The target is a DUF4326 domain-containing protein from Streptomyces: MTTEPRRIQRRRTPGWTLANATANPNGAVIVSRPSRFGNPFTIADAIEAEMGEPRSACAANYAEWLRVGTEGGWYEETYRIGRQVFDRRRILADLHTLRGKDLACTCPLPEPGQPDHCHAAVLLELARKEPTP

The starting binder is an antibody Fv, with its heavy and light chains each numbered sequentially: VH: QVQLQQSGPELVRPGVSVKISCKGSGHTSTSKPSHWVRQSHVKSLEWIGVINSDDGKTNYNQRFKGKATMTVDKSSSTAYLELARLTSEDSAIYYCSRGHIQIPHALEYWGQGTTLTVSS VL: DIMLTQSPLSLPVSLGDQASISCRSSQGPLHSDGYIYREWYLQKPGQSPKLLIYKLSNRFSGVPDRFSGSGSGTDFILKISRVEAEDLGVYYCFQALGNQATFGGGTKLEIK

Nothing here has been measured in a laboratory; all structures and effects on binding are a model's predictions.

What happens when heavy D54P is paired with heavy P104T? Predicted affinity falls sharply from the starting design. Heavy D54 hydrogen-bonds to target T78 and, through its backbone, to target E76. Proline has neither a carboxylate nor a backbone NH, and only rests against E76. Heavy T104 adds a bond to the target W74 backbone, so the bonds lost at heavy 54 are the likelier cause, though neither swap is tested alone.

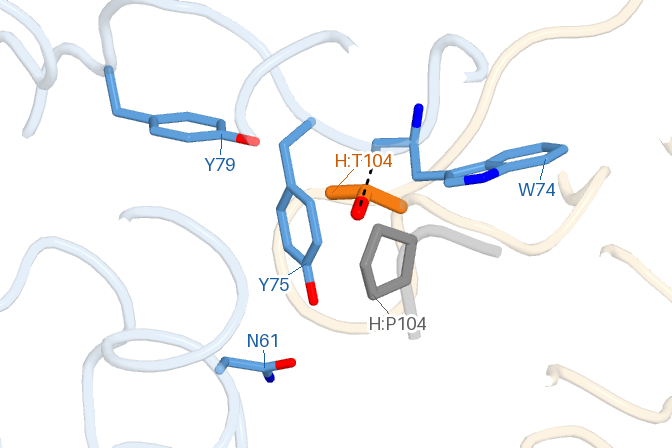
Heavy P104T near target W74 and Y75, with the old side chain gray, the new one orange and target residues blue. The close-ups each come from a single predicted structure, whose polar contacts are dashed; the description keeps to bonds found in a majority of the models.

How do heavy S53A and light S61D fare together? This variant comes out behind the start in the prediction. Heavy A53 keeps the backbone bond to target E76 but lacks the hydroxyl that also bonded there. Light D61 replaces a hydrogen bond to target E50 with a close approach of negative charges. Either change could be costly on this acidic surface.

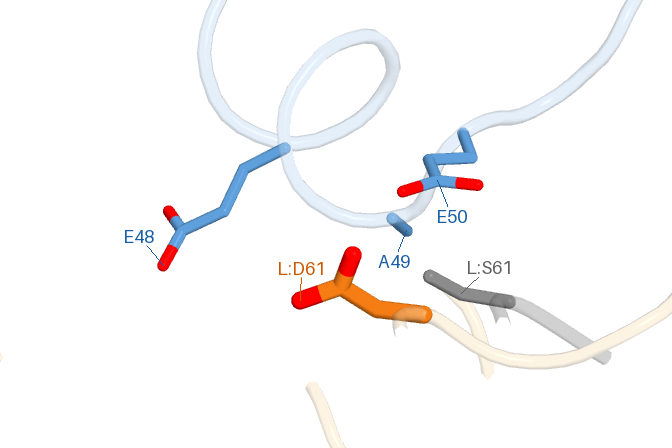
Light S61D beside target E48, A49 and E50.

What about heavy I101L, heavy Q102E and light Y54E? They are predicted to be strongly deleterious. Originally, heavy I101 lies against target F41, D45 and Y79, heavy Q102 bonds to target N61 and the T42 backbone, and light Y54 grazes target M51. The variant cannot be placed reliably, so its contacts are unknown. Repulsion between heavy E102 and target D45 is one possibility.

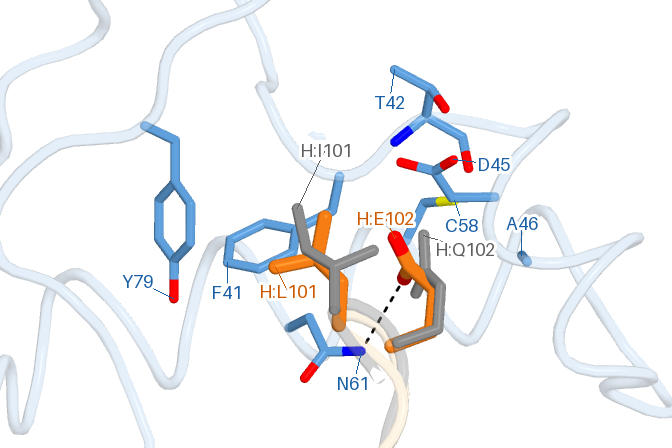
Heavy Q102E and I101L with target F41, D45, N61 and Y79.

Where do heavy S53I and heavy P104K leave the design? By the model, it is far less likely to bind than the start. Isoleucine removes the hydroxyl that bonds to target E76, and lysine replaces the rigid ring resting on target Y75. No dependable arrangement of the complex emerges, so crowding or a loosened loop can only be guessed at.

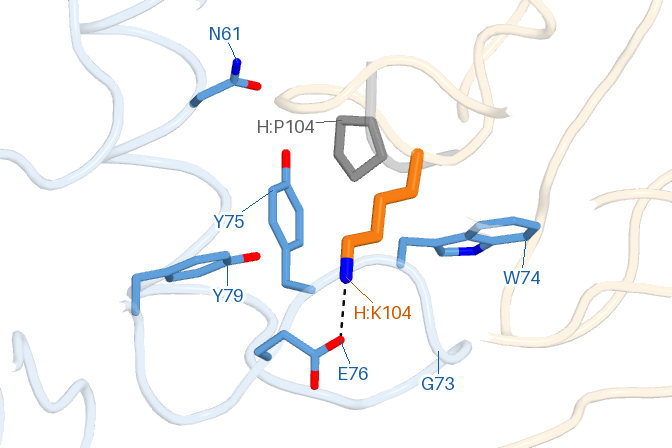
Heavy P104K with target W74, Y75 and E76.

What does heavy G99T do alone? Predicted affinity rises, making this the best design so far. Neither residue at this CDR-H3 position holds a lasting contact with the target. Elsewhere, heavy D54 gains a bond to the target T78 backbone, while heavy H100 leaves target A49. Replacing flexible glycine may steady the loop, but the contacts do not establish why it helps.

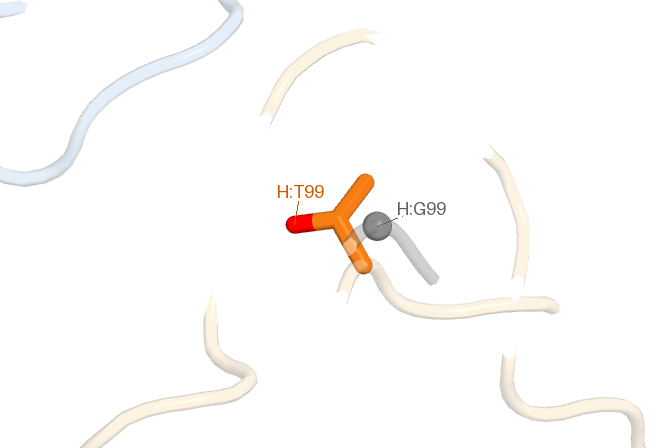
Heavy G99T, with no target residue near enough to draw.

With heavy T99 retained, what follows from heavy S29K, heavy I101K and light Q100T? The variant scores below the best design so far. Heavy K101 keeps isoleucine's neighbors and adds a salt bridge to target D45 and a bond to the target P40 backbone. Heavy K29 loses a faint contact with target R80, light T100 still only brushes target W74, and light N99 leaves target G72. These contacts reveal no clear culprit.

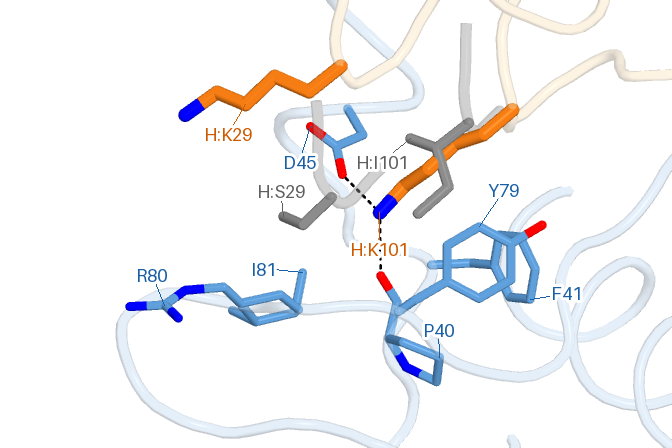
Heavy I101K and S29K with target P40, D45, Y79 and R80.

How does the model judge heavy K32H, heavy H105M and light A96F? Predicted affinity falls. Heavy H32 scarcely reaches target E76, where lysine had rested. Heavy M105 and light F96 both maintain contact with target W74, and the phenylalanine also reaches target G72, but light G98 loses its backbone bond to W74 and light N99 its contact with G72. The larger ring may displace its own loop.

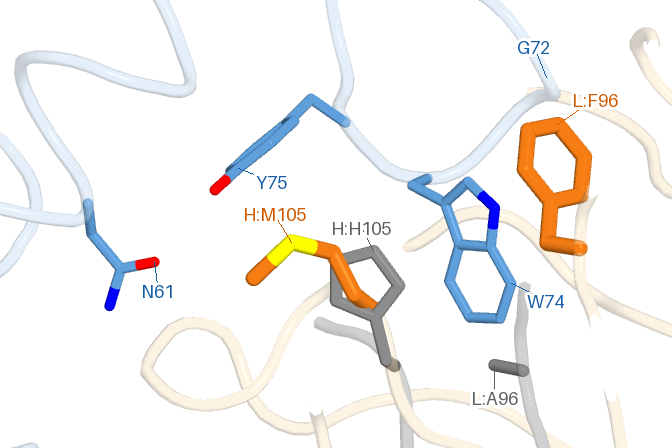
Heavy H105M and light A96F around target G72, W74 and Y75.

What is the effect of heavy S29F with heavy P33G? The pair comes out far behind in the prediction. Heavy F29 finds no stable partner, and heavy G33 retains little of proline's contact with target E76. Heavy S53 and D54 also lose their backbone bonds to that glutamate. Removing proline's rigidity plausibly unsettles the neighboring loop, a cost that new packing elsewhere does not appear to repay.

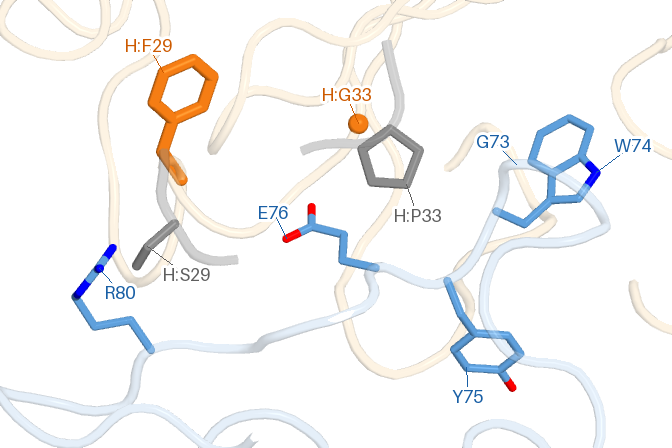
Heavy P33G and S29F with target W74, E76 and R80.

Suppose heavy Q102M is combined with light D33Y: what then? The swaps are predicted to be beneficial, and both are carried forward. Methionine gives up glutamine's side-chain hydrogen bonds but keeps the backbone bond to target N61. It still touches target F41, A46 and M51, and extends to A49, A57 and C58, a largely nonpolar pocket that should suit it. Light Y33 lies against target R67, whereas aspartate had no steady partner, and light Y35 gains a bond to that arginine. Either site could supply the gain.

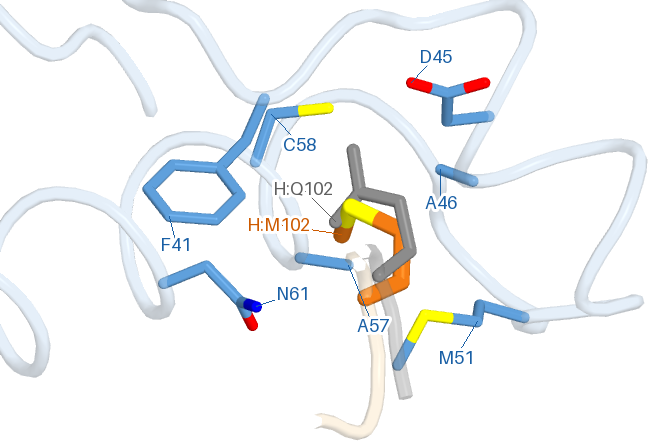
Heavy Q102M among target F41, A46, M51, A57, C58 and N61.

How does heavy I101K perform by itself? It scores below the best design so far. Lysine preserves contact with target F41, D45 and Y79, forms a salt bridge with D45, and adds bonds to target P40 and N61. However, heavy N52 leaves target E76 and light Y33 leaves target R67. Those losses, or the cost of stripping water from a charge, may outweigh the new bonds in this setting.

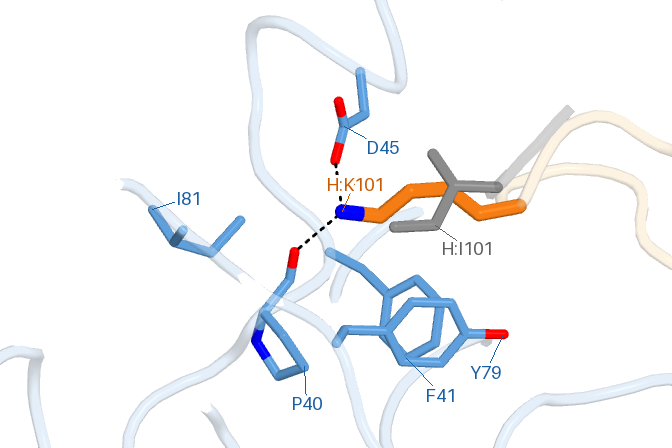
Heavy I101K with target P40, F41, D45 and Y79.

What comes of heavy N52K, light Y33N and light S61F? Together they are predicted to be roughly neutral, and none is kept. Heavy K52 goes beyond asparagine's contact with target E76, bonding to target T70 and pairing with E77. Meanwhile, light N33 loses target R67, and light F61 touches target E50 without serine's hydrogen bond. Gains on the heavy chain may cancel losses on the light.

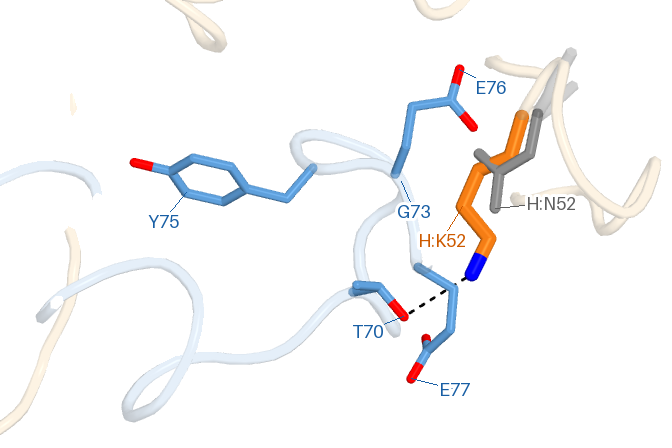
Heavy N52K with target T70, G73, E76 and E77.

And light S32Y with light Y37K? This variant is less likely to bind, by the model. Light 32 has no steady target contact in either form. Light K37 trades tyrosine's hydrogen bond and packing at target E64 for a salt bridge, but light K55 loses its own bridge to E64, and light Y35 loses its bond to target R67 and its contact with V68. The new charge seems to displace an existing partner while sacrificing a useful ring.

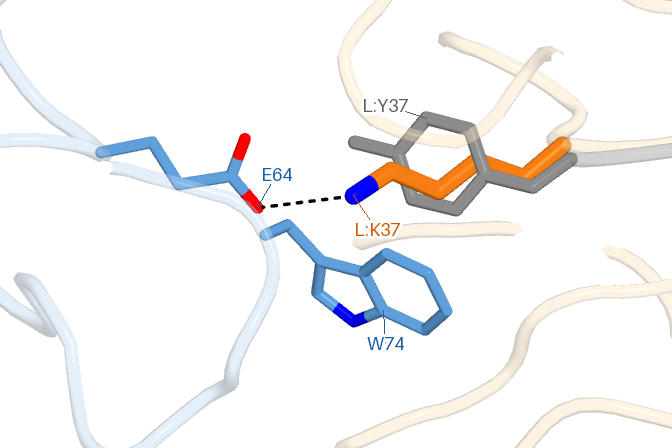
Light Y37K with target E64 and W74, the old binder overlaid on the new pose.

What results from heavy N52F, heavy I101K and heavy E108Q? Predicted affinity rises, and all three swaps enter the best design so far. Where asparagine met only target E76, heavy F52 spreads across target T70, W74, Y75 and E76. Heavy K101 again pairs with target D45, while heavy 108 makes no lasting contact before or after. Since the lysine alone was unfavorable, the ring is a plausible source of the gain, although removing a negative charge or an interplay among the swaps could also matter.

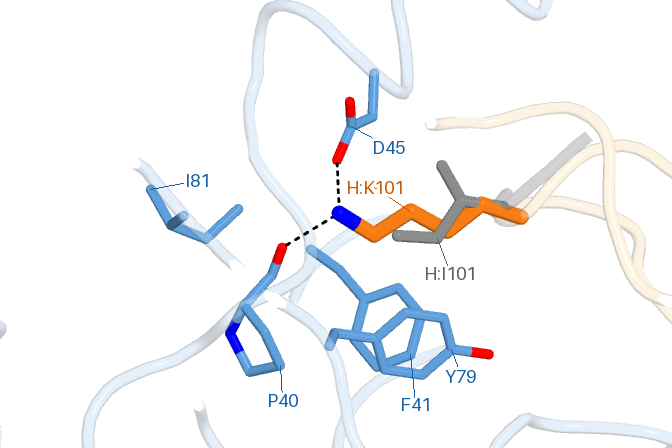
Heavy I101K beside target P40, F41, D45, Y79 and I81.

How does the single swap heavy H105Q compare? Predicted affinity is about unchanged, so histidine stays. Both residues touch target G73 and bond to its backbone, and glutamine adds a hydrogen bond to target E64. That bond may be worth little more than the bonds to water it replaces.

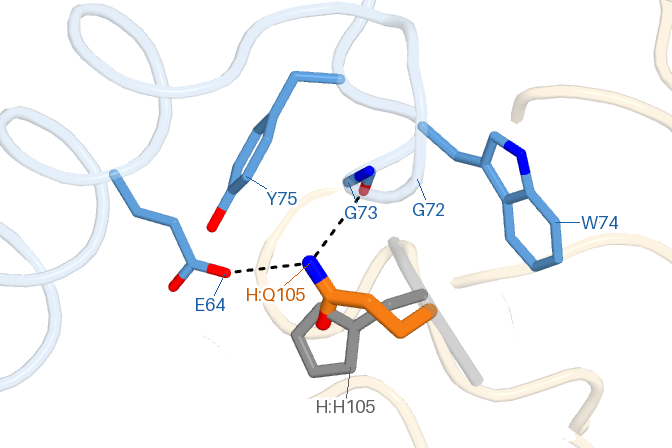
Heavy H105Q with target E64, G73 and W74.

What if heavy F52H accompanies light Y35N and light Y37N? The variant scores far below the best design so far. Heavy H52 bonds to target E76 but loses phenylalanine's broad packing. The light-chain tyrosines had together covered target E64, R67, V68, G72 and G73, and neither short asparagine keeps a steady contact. Lost aromatic surface probably explains the drop, though each position's share is unknown.

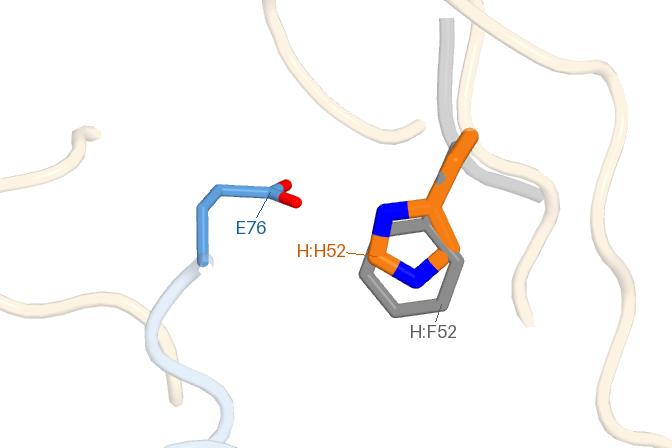
Heavy F52H with target E76, the old binder overlaid on the new pose.

Where does heavy K32R land? It comes out about level in the prediction, and lysine is retained. Both side chains lie against target E76, with arginine also forming a salt bridge. Because the position is already positive, closer pairing may add little.

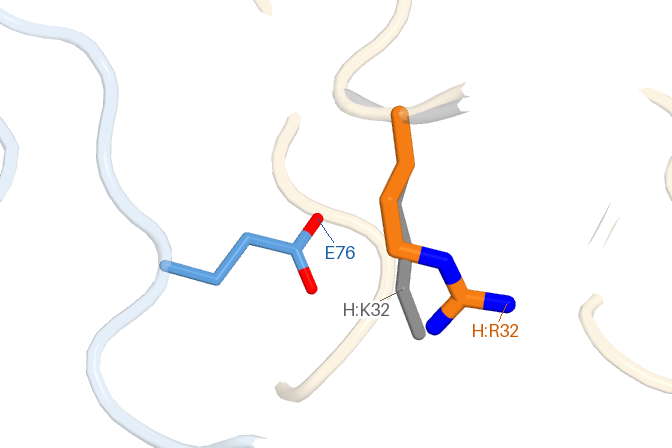
Heavy K32R beside target E76.

What do light G98R and light N99Y contribute? They are predicted to be essentially neutral and are not adopted. Light R98 preserves glycine's backbone bond to target G72 and adds contact with target E71, which light 99 touches as either asparagine or tyrosine. A bond between backbones need not depend on the side chain, which may explain the tolerance.

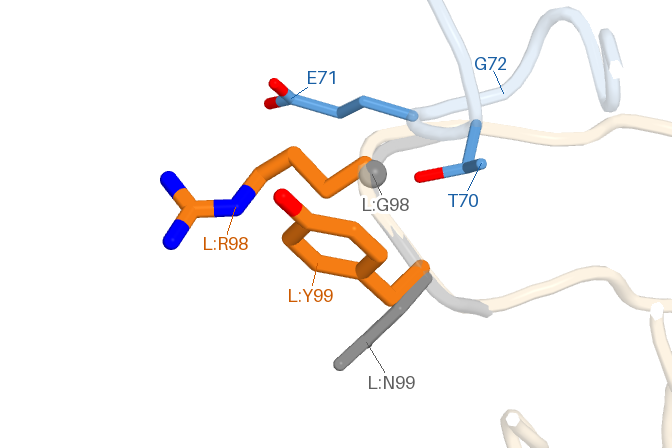
Light G98R and N99Y with target T70, E71 and G72.

The best design overall carries heavy N52F, G99T, I101K, Q102M and E108Q plus light D33Y. It has a confidently modelled interface and comes out far ahead of the start in the prediction: VH: QVQLQQSGPELVRPGVSVKISCKGSGHTSTSKPSHWVRQSHVKSLEWIGVIFSDDGKTNYNQRFKGKATMTVDKSSSTAYLELARLTSEDSAIYYCSRTHKMIPHALQYWGQGTTLTVSS VL: DIMLTQSPLSLPVSLGDQASISCRSSQGPLHSYGYIYREWYLQKPGQSPKLLIYKLSNRFSGVPDRFSGSGSGTDFILKISRVEAEDLGVYYCFQALGNQATFGGGTKLEIK

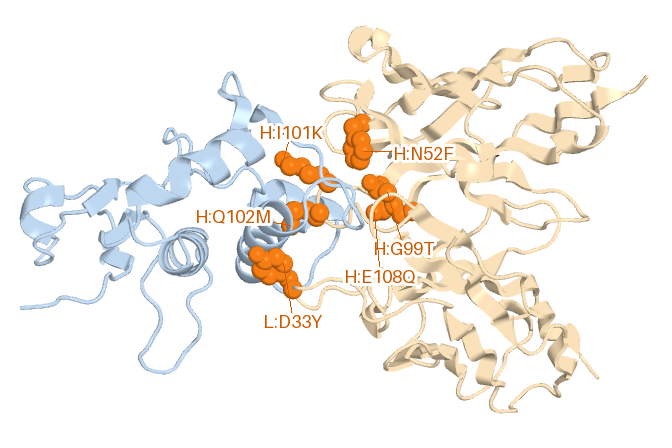
The whole final complex, with the target pale blue, the binder pale orange and side chains that differ from the start as orange spheres.

Against this target, the predictions favor nonpolar and aromatic packing supported by well-placed hydrogen bonds. That means methionine at heavy 102 for the pocket around target F41, M51 and C58, phenylalanine at heavy 52 over target W74 and Y75, and tyrosines at light 33, 35 and 37 along target E64, R67 and V68, although the support for each comes from combined swaps. Threonine at heavy 99 helps by itself, apparently indirectly, while lysine at heavy 101 comes out ahead only alongside heavy F52 and Q108.

They also favor keeping the prolines at heavy 33 and 104, the small polar heavy S53 and D54 facing target E76 and T78, and a small residue at light 96 beside target W74. They caution against new acids near target D45 or E50 and against shrinking the contacting rings. An extra salt bridge or hydrogen bond is not enough reason for a swap, since none of the single swaps whose new side chain adds one raises predicted affinity.